Edits to a nanobody designed against a GNAT family acetyltransferase

Target, a GNAT family acetyltransferase from the Terrabacteria group: MFLFFNHFDTIAGHPLTLKIIEKNPGDQQAIPFYYYNILLSGSDQPIGKISLRVGHNFHSYYNGNIGYEIDLAHRGHHYAAAACQMLFPLAKAHGMEYLDITCDEDNIASYKTLERLGVELLEICTPPQSYCYWNETIQPHRIYRLKLQ

Starting nanobody, numbered sequentially: QVQLVESGGGLVQPGGSLRLSCAASGFNLRLYRLAWFRQAPGKEREGVSWLDWSTGETTYVDSVKDRFTISRHNANNTVYLQMNMLKPEDTAIYYCAAGPLFFDSEKESRYPYWGQGTQVTVSS

Folding the sequences together gives this model.
Amino acid sequence: MFLFFNHFDTIAGHPLTLKIIEKNPGDQQAIPFYYYNILLSGSDQPIGKISLRVGHNFHSYYNGNIGYEIDLAHRGHHYAAAACQMLFPLAKAHGMEYLDITCDEDNIASYKTLERLGVELLEICTPPQSYCYWNETIQPHRIYRLKLQ
Amino acid sequence: QVQLVESGGGLVQPGGSLRLSCAASGFNLRLYRLAWFRQAPGKEREGVSWLDWSTGETTYVDSVKDRFTISRHNANNTVYLQMNMLKPEDTAIYYCAAGPLFFDSEKESRYPYWGQGTQVTVSS
Repeated sequence: MFLFFNHFDTIAGHPLTLKIIEKNPGDQQAIPFYYYNILLSGSDQPIGKISLRVGHNFHSYYNGNIGYEIDLAHRGHHYAAAACQMLFPLAKAHGMEYLDITCDEDNIASYKTLERLGVELLEICTPPQSYCYWNETIQPHRIYRLKLQ
Repeated sequence: QVQLVESGGGLVQPGGSLRLSCAASGFNLRLYRLAWFRQAPGKEREGVSWLDWSTGETTYVDSVKDRFTISRHNANNTVYLQMNMLKPEDTAIYYCAAGPLFFDSEKESRYPYWGQGTQVTVSS
């Protein structure tokens, strides 16, 4: 049984606050994850969402441990990178030594966000057919690793 | 085995309404975003509406906003698309799709699971 931490339900910072939406134990393929609204601090209106998948398996290498979406009106302010960094203490509290972070090969905005975090590019590849979210139109992924120590 | 099955398409006059259904089986839907895509004759498949199962949040492309409503029924794992004030340009095959929550949710390439499609034809 996976044990979620409750004291990370609100992760306060500036300019952002992360507020928990769901703590999901996953299933046989999806590892457990925390799912957050991203808010500008002092606002109750979400500007995006971010998740942390805790642990590593075959599929998480291609999914990444962090996924995010920033609403179109709020893009271009480095909020995705800031929100990612706010999750590092939670990842460390679960004993994670690194995070895998992925984006599509042609997603310029997303890989520029990853560069700000100081990640190492491991490879650019098309996930294999055994990957749980494989489909006929799947795009190559950039797979980055961020060491947390 | 996961499966998505659409129903409810048909022929309707301009200004009319249709309700599409998408029955999902074999899914832990709280891991997924459900989406409706459509493909008009001679055009690329495009997203129409999205529903985040865990939060209930919905999104629409501008061309259908205020005319279409995506919704869910938790007990029977079904997603609906209520289409009102239909126009000839809404004529398309409508597809239900399911994909993971986390990134580029509007891109077709993020959806590994698809239904067979259901035809909607709007003509006088």

All structures and outcomes here are computational predictions and may not reflect real binding.

(1) The first candidate changed D to Y at position 52 (CDR2) and R to D at position 110 (CDR3). The predicted effect on binding was strongly negative, and no reliable complex emerged. Binder D52 had hydrogen-bonded to target Y35, and binder R110 had paired with target D104. Reversing that charge plausibly introduced repulsion, but neither edit was tested alone.

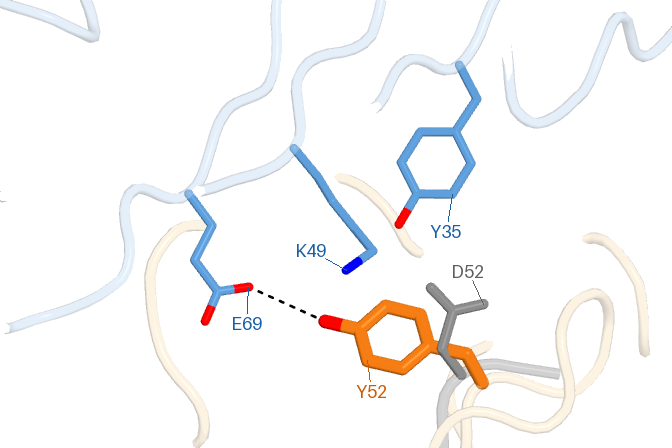
D to Y at position 52 with target Y35, K49 and E69; close-ups show old side chains in gray, new ones in orange and target residues in blue. Only one of the repeated predictions is pictured each time, with dashes for its possible hydrogen bonds; the text goes by what most predictions agree on, which may be fewer bonds.

(2) With P to D at position 100 (CDR3), the candidate was a predicted equivalent of the starting design, which remained the current lead. The aspartate kept proline's contact with target Y133 and added a salt bridge to target R53. Lost hydrogen bonds to target N107 and E69 may have offset this gain.

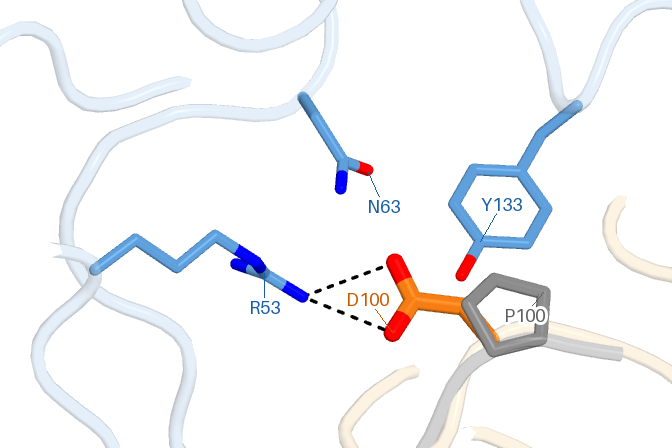
P to D at position 100, with target R53, N63 and Y133.

(3) Changing L to V at position 31 (CDR1), S to T at position 54 (CDR2) and E to H at position 108 (CDR3) improved predicted binding, giving a new lead. Valine lay against target N24 as well as F33. Threonine traded a hydrogen bond to target E22 for packing against E22 and Y35, and histidine met target T137 more fully. The edits' separate contributions were unresolved.

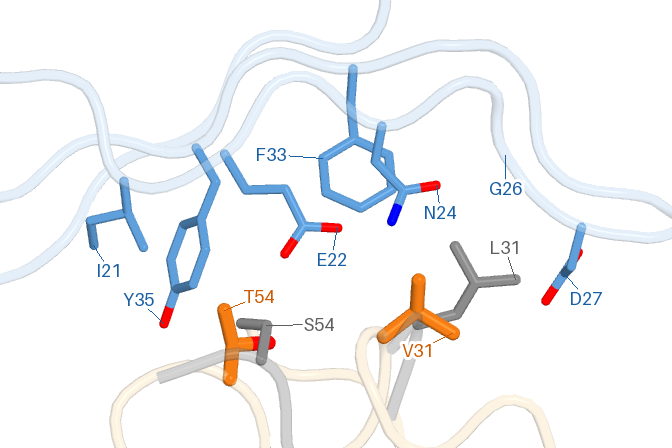
L to V at position 31 and S to T at position 54, with target E22, N24, F33 and Y35.

(4) After D to P at position 104 (CDR3), modelled binding was better than that of the current lead, and the edit was kept. The aspartate had hydrogen-bonded to target E69 and N107 but sat near the like-charged target D104. Proline only grazed E69, while binder F103 gained contacts with target N63 and Y133. Relieving repulsion and stiffening the loop probably outweighed the lost bonds.

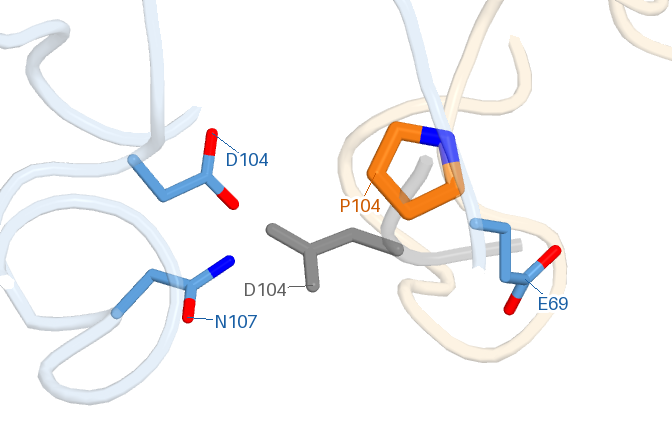
D to P at position 104, with target E69, D104 and N107.

(5) The candidate with P to L at position 112 (CDR3) was expected to bind far less tightly than the current lead and was dropped. Leucine still rested on target Y133, but binder F102 lost that residue and binder H108 lost target T137. Proline may therefore have helped shape the loop.

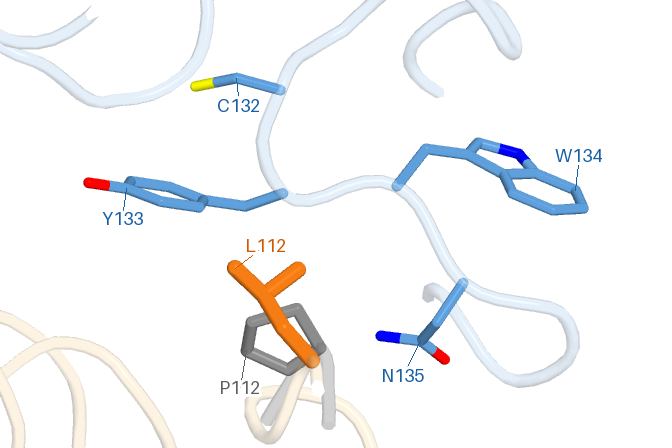
P to L at position 112, with target C132, Y133, W134 and N135.

(6) For P to M at position 100, S to T at position 105 and S to L at position 109, all in CDR3, the computed verdict was greatly reduced binding. The candidate could not be placed dependably and was discarded. The original residues had contacted target Y133, E69 and N135, respectively. Larger side chains may have crowded the interface, though no single edit could be blamed.

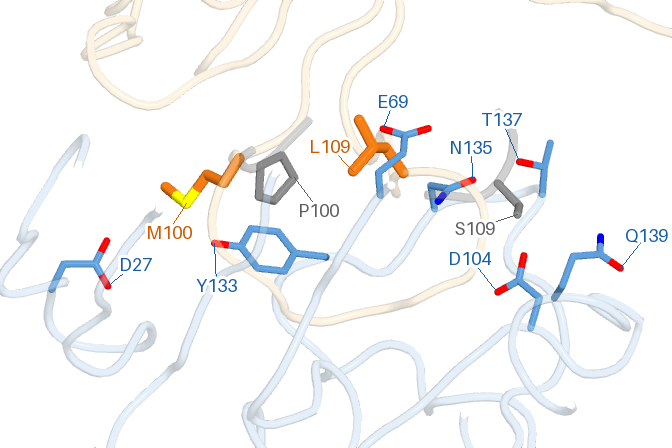
P to M at position 100 and S to L at position 109, laid onto the earlier design's pose, with target Y133, N135 and Q139.

(7) The predicted effect of T to N at position 54, F to M at position 103 (CDR3) and S to T at position 105 was neutral, so the current lead stood. Asparagine hydrogen-bonded to target E22, while methionine kept target Y133 but lost N63. Threonine preserved serine's hydrogen bonds to target E69, suggesting that either small hydroxyl side chain could serve there.

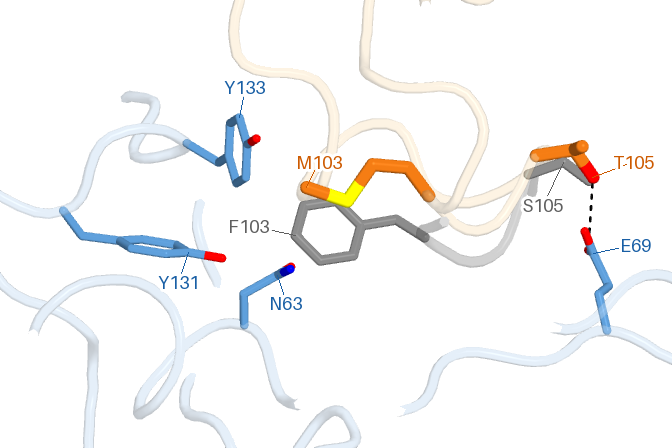
F to M at position 103 and S to T at position 105, with target N63, E69 and Y133.

(8) Set against the current lead, the candidate with Y to E at position 111 (CDR3) was a much weaker predicted binder and was rejected. Its placement was uncertain. Tyrosine had bonded to target N135 through the backbone, which does not explain the loss. Its ring may have supported the loop, or the new charge may have been unfavorable near acidic target residues.

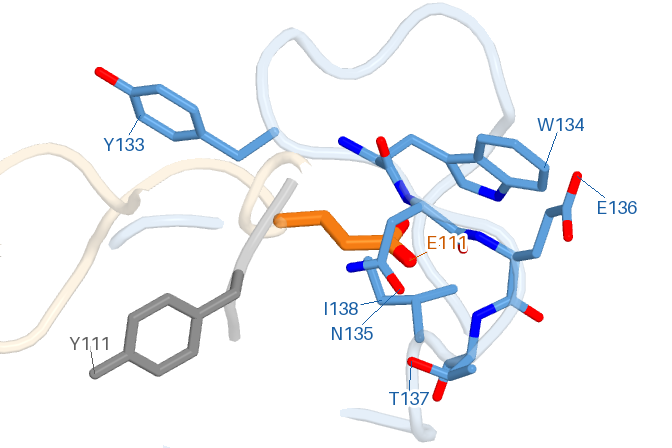
Y to E at position 111, laid onto the earlier design's pose, with target Y133, N135 and E136.

(9) Reverting T to S at position 54 improved modelled binding, and this candidate became the current lead. Both residues made only marginal contact with target E22, so local contacts explained little. The gain may have come from CDR1, where binder R30 formed a backbone hydrogen bond with target N24 and binder V31 moved against target G26 and D27.

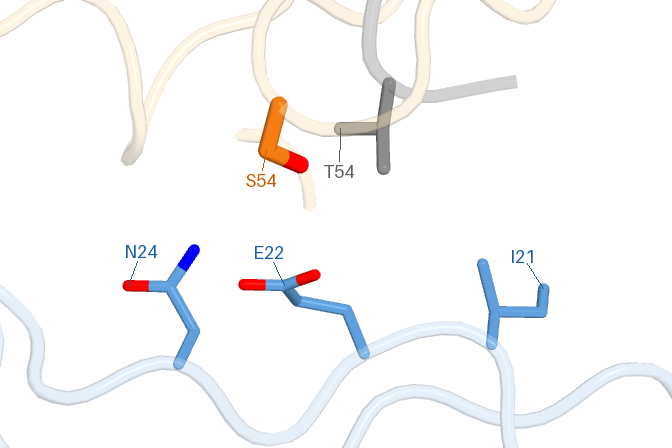
T to S at position 54, with target I21, E22 and N24.

(10) After P to G at position 100, predicted binding was far worse than that of the current lead, which was retained. Glycine scarcely reached target Y133, and binder F102 lost target A30 and N63. Since aspartate had been tolerated, the position seemed to need a side chain against Y133, and glycine's flexibility may have added to the cost.

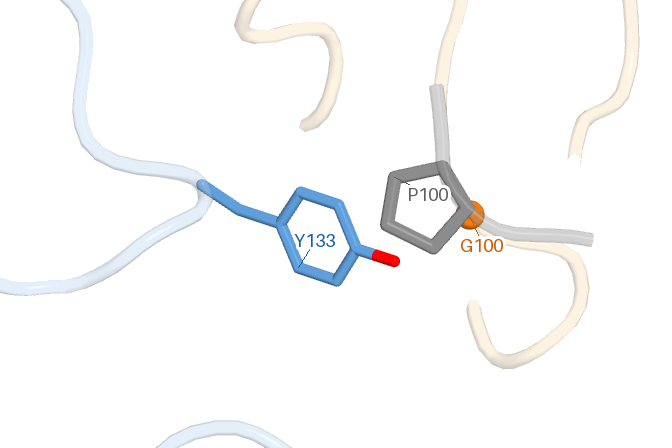
P to G at position 100, with target Y133.

(11) The candidate with L to K at position 101 and K to R at position 107, both in CDR3, was expected to bind more tightly and replaced the current lead. Lysine's long hydrocarbon stem kept leucine's contacts with target F33 and Y35, while its amine paired with target E22. Arginine retained salt bridges to target D104 and D106 and added packing against D104 and N107. Either edit, or both, could have produced the gain.

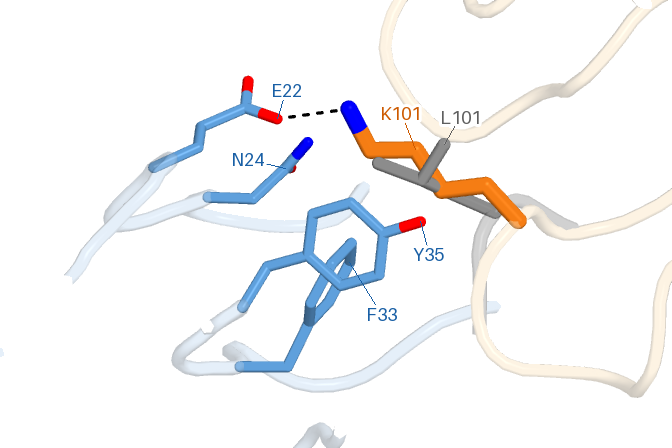
L to K at position 101, with target E22, N24, F33 and Y35.

(12) For E to D at position 106 (CDR3), the computed verdict was essentially unchanged binding, and the edit was not adopted. Glutamate had only brushed target E69. Aspartate put its negative charge near that residue at no evident cost, perhaps because the position was peripheral.

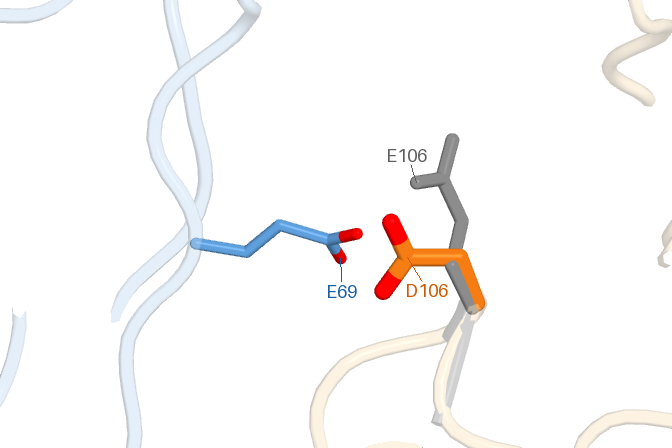
E to D at position 106, with target E69.

(13) The predicted effect of R to D at position 30 (CDR1), V to L at position 31 and E to D at position 57 (CDR2) was negative, leaving the current lead in place. Binder D30 lacked arginine's backbone bond to target N24, and leucine lost target G26 and A30. Binder D57 kept the salt bridge to target K49. With binder Y32 also losing target Q29 and Y133, a poorer CDR1 fit seemed the likeliest cause.

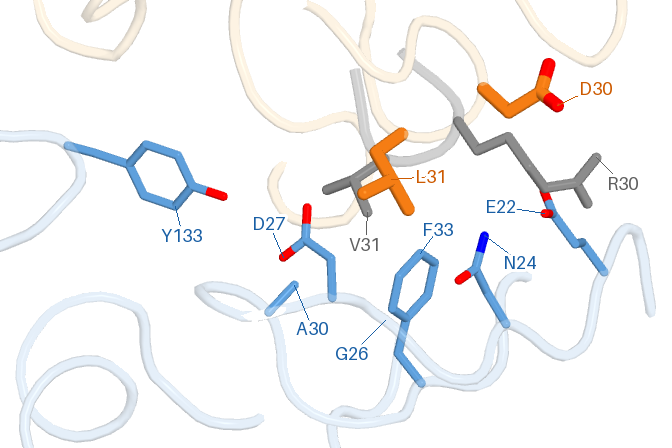
R to D at position 30 and V to L at position 31, with target E22, N24, D27 and F33.

(14) With S to D at position 54, and F to Y at position 102 and S to P at position 105 in CDR3, the candidate was a far weaker predicted binder and was set aside. No trustworthy pose was obtained. Aspartate replaced a hydrogen-bond partner of target E22 with a like charge. Tyrosine added a hydroxyl to a ring surrounded by target A30, F33, R53 and N63, and proline removed the hydroxyl bonded to target E69. Any of these could have contributed.

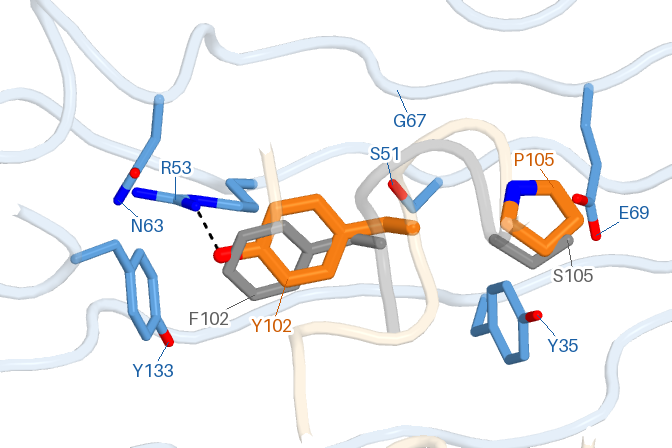
F to Y at position 102 and S to P at position 105, with target R53, N63 and E69.

(15) Changing P to W at position 100 and S to I at position 109 severely impaired predicted binding, and the current lead was kept. The complex could not be modelled with confidence. Isoleucine could not replace serine's side-chain hydrogen bond to target D104, and tryptophan may have been too bulky beside target Y133. The two effects were not separated.

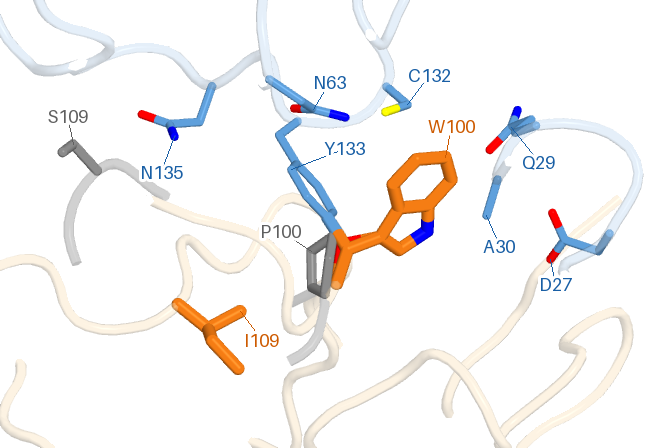
P to W at position 100 and S to I at position 109, with target Q29, Y133 and N135.

Candidate 11 was the best overall, with a confidently modelled interface and far better predicted binding than the start. It differed from the start at binder V31, K101, P104, R107 and H108.

Final sequence: QVQLVESGGGLVQPGGSLRLSCAASGFNLRVYRLAWFRQAPGKEREGVSWLDWSTGETTYVDSVKDRFTISRHNANNTVYLQMNMLKPEDTAIYYCAAGPKFFPSERHSRYPYWGQGTQVTVSS

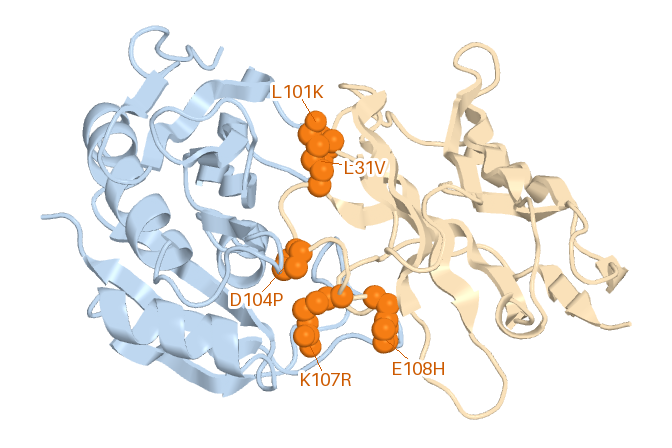
The final complex, with the target in pale blue, the binder in pale orange and side chains that differ from the start as orange spheres.

The predictions favored a binder whose CDR3 combined hydrophobic packing with positive charge. Binder F102 and F103 lay against target F33, R53, N63 and Y133, with prolines at 100 and 112 also meeting Y133. Long basic side chains suited the acidic patches: binder K101 at target E22, and binder R107 and R110 around target D104. Small hydroxyl side chains fitted at 54, 105 and 109. Outside CDR3, a compact valine at 31 fitted the target's G26 to F33 stretch, and an acid at 57 paired with target K49. The predictions argued against an acid at 104 or 111, glycine at 100 and leucine at 112. Less certainly, because these edits came in groups, they disfavored bulk at 100 or 109 and acids at 30, 54 or 110.